Side-chain replacements in a minibinder for a Corynebacterium sigma factor

The target is an RNA polymerase sigma factor from Corynebacterium, or possibly one domain of it. Its site is mostly helical and combines a patch of nonpolar side chains with a region rich in lysine and arginine.

Target sequence: MVGGIADPCVGIVEHASCSDDQLVTLYLEGNGQAFHEITRRHYKKLWWLAKKYTQSATDADDIMQESLLKASHSLHRYRRDAALSTWLYKLVANTAYDYVHRRRERNFILVDDYHEAAIASGHPSSHDPLDAHETTMSVSRAVQQLAPDQRTAIELVDIMGYDINLAAAITGVKPGTIKSRRARAKTQLQAMLEPLMTDN

Starting binder, 77 residues: MPRRTVREVEAALDEKRGLARQADGVMRDIKARHGGDREIMREAEARYREVSSGLQQEIDFLEFELPRARERERRAQ

All structures and binding outcomes here are computed predictions, with no experimental measurement behind them. Each trial makes one or more replacements in the incumbent, the best binder so far, and is judged against it.

Trial 1, p.Arg47Thr in helix 2, is predicted to weaken binding. The arginine lies against target Gly161 and Tyr162, whereas the threonine variant cannot be placed reliably on the target. A short, branched side chain may fail to reach that loop.

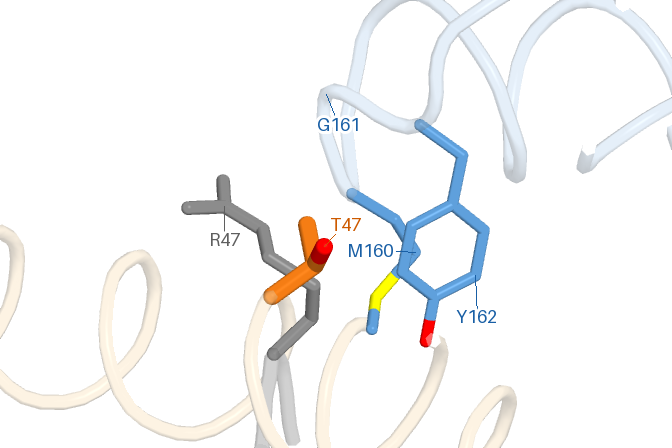
The p.Arg47Thr replacement, with the old side chain gray, the new one orange, and target Met160, Gly161 and Tyr162 blue. Only one of the repeated predictions is pictured each time, with dashes for its possible hydrogen bonds; the discussion ignores those that don't recur across predictions.

With p.Ala23Trp in helix 1, trial 2 sees predicted affinity fall. Alanine only grazes target Met160, and tryptophan leaves the binding arrangement uncertain, perhaps because its rings need more room than the gap offers.

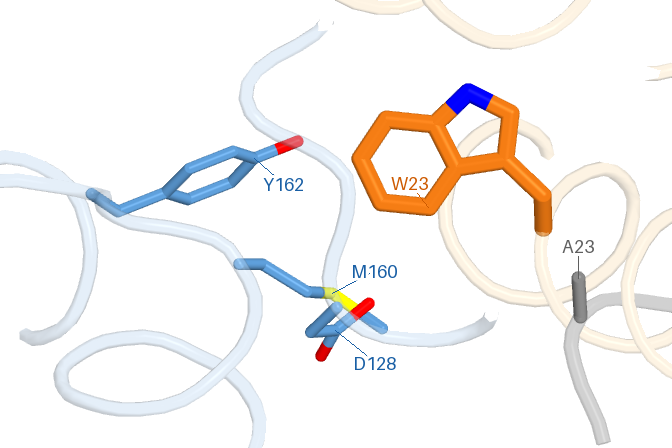
The p.Ala23Trp replacement with target Asp128, Met160 and Tyr162.

Trial 3, p.Ser53Glu in helix 2, is predicted to strengthen binding. Serine has no consistent partner, while the longer, negatively charged glutamate forms a salt bridge with target Arg79. That pairing plausibly explains the gain, and Glu53 is carried forward.

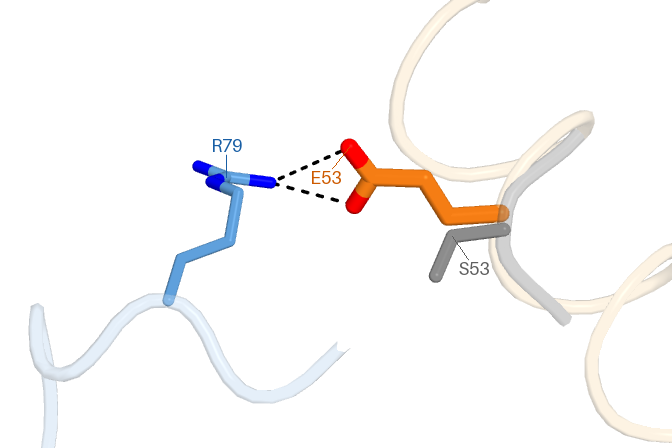
The p.Ser53Glu replacement with target Arg79.

Trial 4, p.Arg4Leu in the binder's opening loop, leaves predicted affinity about the same. Leucine removes a positive charge near target Arg102 but finds no lasting contact, and the binder sits differently. Easing this repulsion seems to offer little, so Arg4 stays.

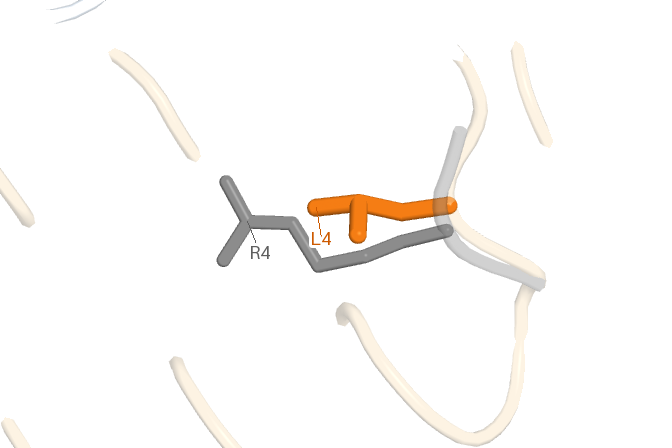
The p.Arg4Leu replacement, with the old binder overlaid on the new pose.

In trial 5, p.Arg47Leu is predicted to bind far worse. The incumbent's arginine rests on target Tyr162, and with leucine no dependable complex emerges. Since threonine also loses, the position may need arginine's reach or its flat, charged tip, which often suits an aromatic neighbor.

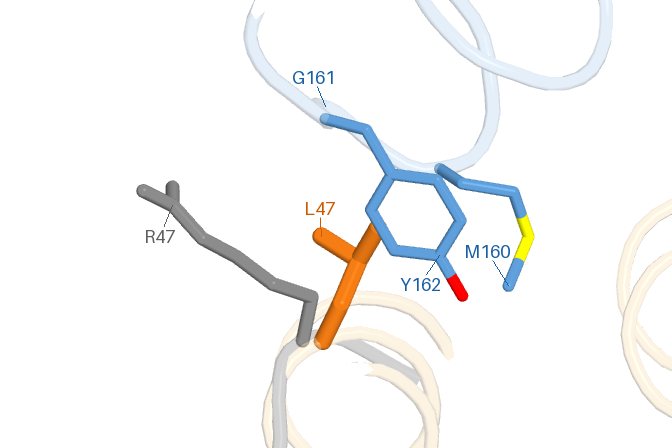
The p.Arg47Leu variant overlaid on the earlier pose, with target Met160, Gly161 and Tyr162.

Trial 6 applies p.Ala23Trp to the current incumbent, and predicted affinity falls sharply. Alanine now nestles against target Met160, and tryptophan again gives no trustworthy placement. Both results suggest a space sized for a small residue.

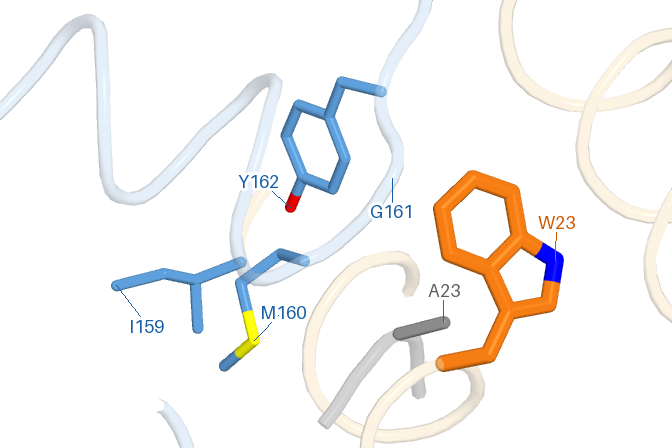
The p.Ala23Trp replacement with target Ile159, Met160, Gly161 and Tyr162.

Trial 7, p.Pro2Glu/p.Ile30Met/p.Phe64Glu, is predicted to weaken binding greatly. In the incumbent, loop residue Pro2 meets target Tyr99, Ile30 in helix 1 meets target Tyr162 and Ile170, and Phe64 in helix 2 meets target His73. The variant has no convincing bound structure. Trading nonpolar packing for charge could be costly, but no single replacement can be blamed.

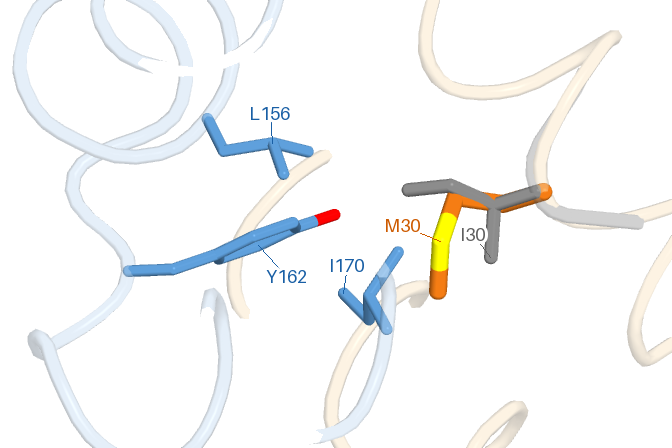
The p.Ile30Met replacement overlaid on the earlier pose, with target Leu156, Tyr162 and Ile170.

With p.Gln22Ile in helix 1, predicted affinity rises in trial 8. Glutamine touches target Ser140, Val143 and Ile159, and isoleucine exchanges the Val143 contact for one with target Glu155. The binder shifts, bringing its Arg47 against target Gly161 and moving its Glu58 away from the like-charged target Asp98, although its Gln56 and Phe64 leave target Arg77 and His73. A nonpolar side chain probably suits the surface around target Ile159 better. Ile22 joins the incumbent.

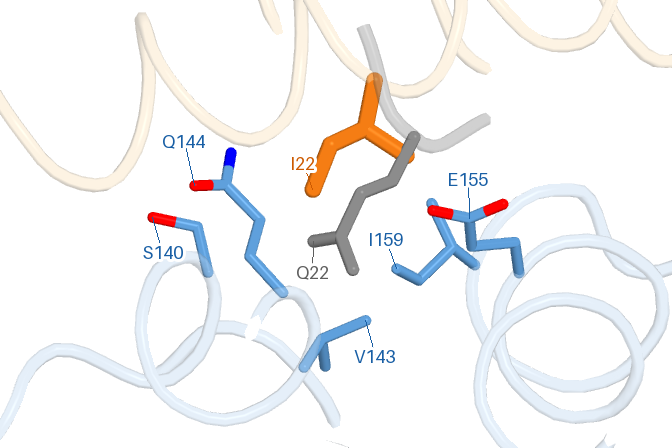
The p.Gln22Ile replacement with target Ser140, Val143, Glu155 and Ile159.

Trial 9, p.Ile40Glu in helix 2, is predicted to bind much worse. Isoleucine only brushes target Leu166, Ala169 and Ile170, yet with glutamate the binder's placement becomes unreliable. Those nonpolar neighbors likely offer nothing to compensate a charge.

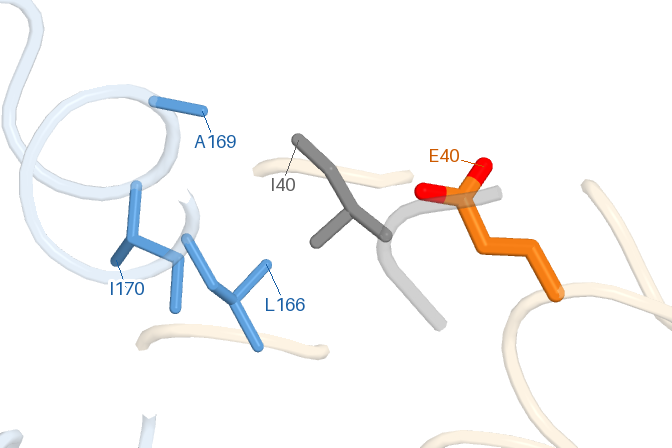
The p.Ile40Glu variant overlaid on the earlier pose, with target Leu166, Ala169 and Ile170.

Trial 10 makes p.Ile22Lys, and predicted affinity falls steeply. Lysine forms a salt bridge with target Glu155 but gives up packing against target Ser140 and Ile159. As the binder shifts, its Lys16 pairs with target Asp98, its Arg4 approaches target Arg102, and its Glu15 loses a hydrogen bond to the backbone of target Val139. With isoleucine ahead of both glutamine and lysine, nonpolar packing appears to matter more here than charge pairing.

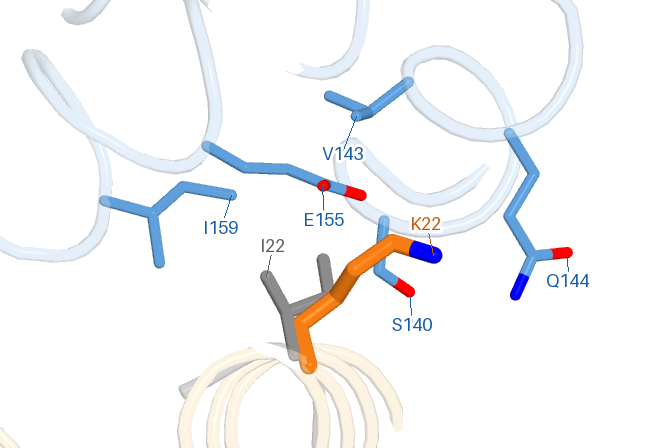
The p.Ile22Lys replacement, old binder overlaid on the new pose, with target Ser140, Glu155 and Ile159.

In trial 11, p.Glu58Asp in helix 2 is predicted to bind better. The incumbent's glutamate has no stable partner, while aspartate restores a salt bridge with target Lys70 seen in the starting design. In the shifted binder, Met1 meets target Asp62, Lys16 pairs with target Asp98, Arg4 nears target Arg102, and Arg47 leaves target Gly161. The shorter acid may hold its charge in a better position, and Asp58 is kept.

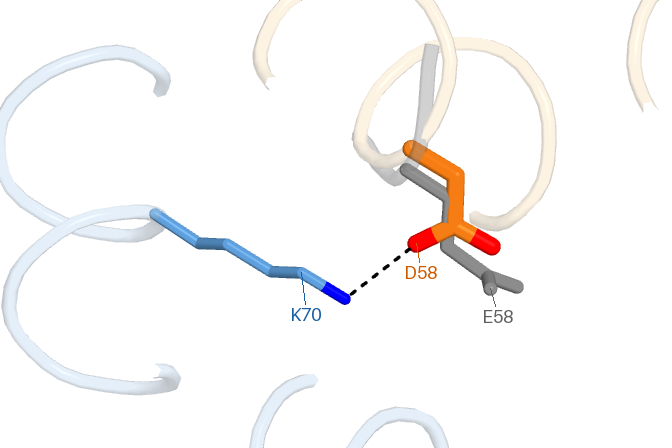
The p.Glu58Asp replacement, old binder overlaid on the new pose, with target Lys70.

Trial 12, p.Met1His/p.Val26Lys/p.Ala44Trp, is predicted to weaken binding severely. The binder's first residue trades target Asp62 and Tyr99 for Gln65. In helix 1, Lys26 gains a salt bridge with target Glu155 and touches Leu156 instead of Met160. In helix 2, Trp44 spreads across target Leu156, Met160, Tyr162 and Ile170 but lacks alanine's backbone hydrogen bond to Tyr162. Binder Ile30 and Ile40 also lose packing against target Tyr162 and Ala169, which suggests crowding, though the replacements' effects cannot be separated.

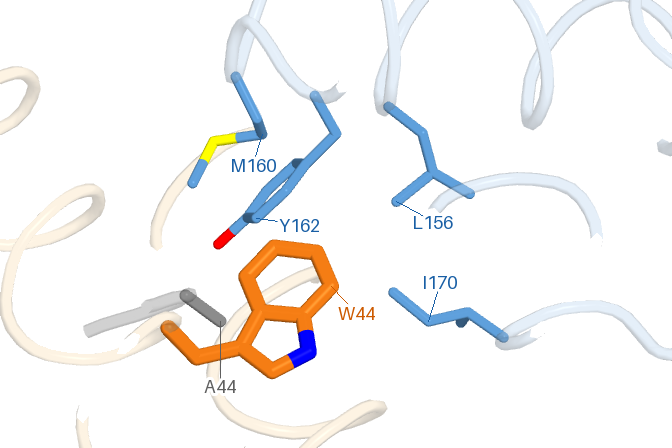
The p.Ala44Trp replacement with target Leu156, Met160, Tyr162 and Ile170.

For p.Tyr48Trp in helix 2, trial 13 gives a large fall in predicted affinity. Both side chains lean on target Met160, so the local contacts do not explain it. Farther away, binder Glu15 loses hydrogen bonds to the backbone of target Val139 and Ser140, and binder Met1 leaves target Asp62. These losses may outweigh new contacts with target Asn94 and Leu69.

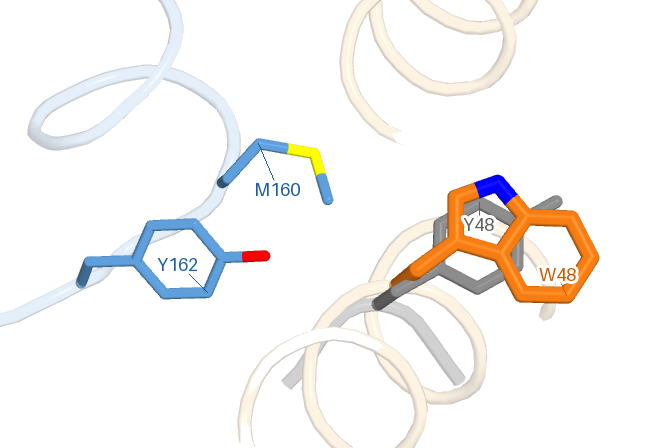
The p.Tyr48Trp replacement with target Met160 and Tyr162.

Trial 14, p.Val26Trp, is predicted to bind about as well as the incumbent. Tryptophan keeps valine's contacts with target Glu155 and Met160, reaches target Thr152 and Leu156, and hydrogen bonds to Glu155. There seems to be room for bulk, but the added contacts bring no clear advantage, so Val26 remains.

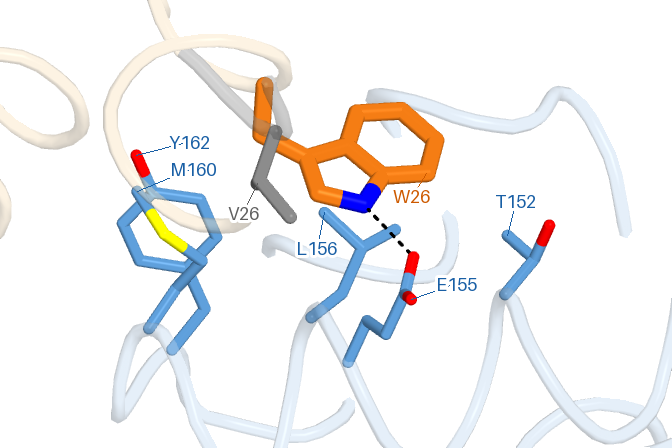
The p.Val26Trp replacement with target Thr152, Glu155, Leu156 and Met160.

Trial 15, p.Met27Trp/p.Glu50Ser/p.Gln57Ile, is predicted to strengthen binding. Position 27 in helix 1 only skims target Tyr162, before and after. In helix 2, Ser50 makes a hydrogen bond to target Lys90 in place of a salt bridge, while Ile57 keeps glutamine's contact with target Leu91 and adds Ser74 and Trp87. Binder Met1 also meets target Glu66. Broader nonpolar packing may help, but no replacement is tested alone, and all three are kept.

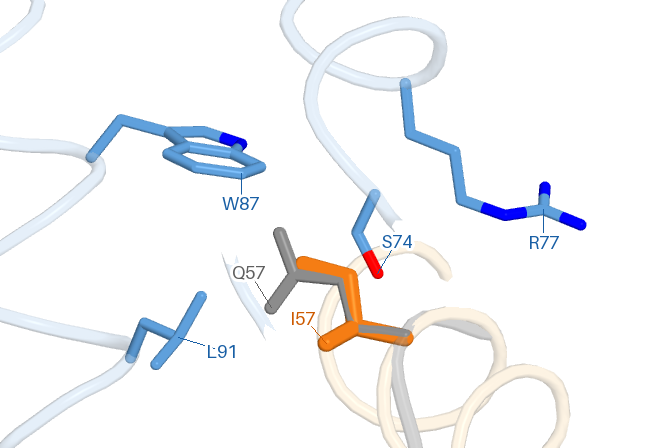
The p.Gln57Ile replacement with target Ser74, Arg77, Trp87 and Leu91.

The best design in the series carries p.Gln22Ile/p.Met27Trp/p.Glu50Ser/p.Ser53Glu/p.Gln57Ile/p.Glu58Asp and is predicted to bind far better than the start, with a confidently modelled interface.

Its sequence: MPRRTVREVEAALDEKRGLARIADGVWRDIKARHGGDREIMREAEARYRSVSEGLQIDIDFLEFELPRARERERRAQ

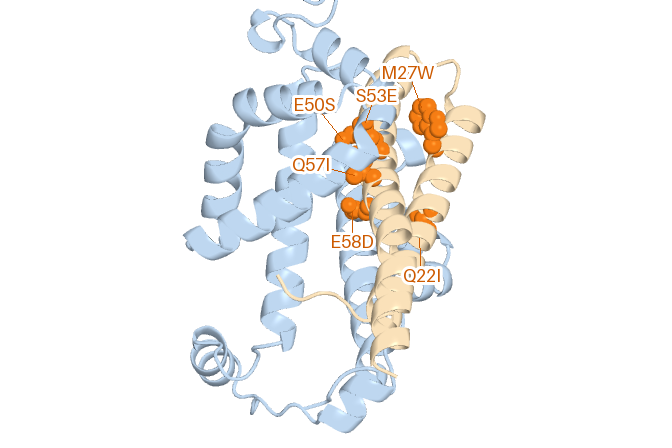
The final complex, with the target pale blue, the binder pale orange, and side chains that differ from the start as orange spheres.

Along the target surface from Ile159 to Ile170, the predictions favor a binder with nonpolar isoleucines at 22 and 40, a small alanine at 23, arginine at 47 and tyrosine at 48. Binder Ile30 and Ala44 also pack there, and Ile57 packs against target Trp87 and Leu91, though these three are only tested in combinations.

Facing the target's basic region, the predictions favor acids: Asp58 for target Lys70, and Glu53, which first pairs with target Arg79 and ends up hydrogen bonded to target Trp87. Binder Glu15's hydrogen bonds to the target backbone also look worth preserving. The predictions disfavor lysine at 22, glutamate at 40, tryptophan at 23 or 48, and threonine or leucine at 47, while extra bulk at 26 is tolerated without clear benefit.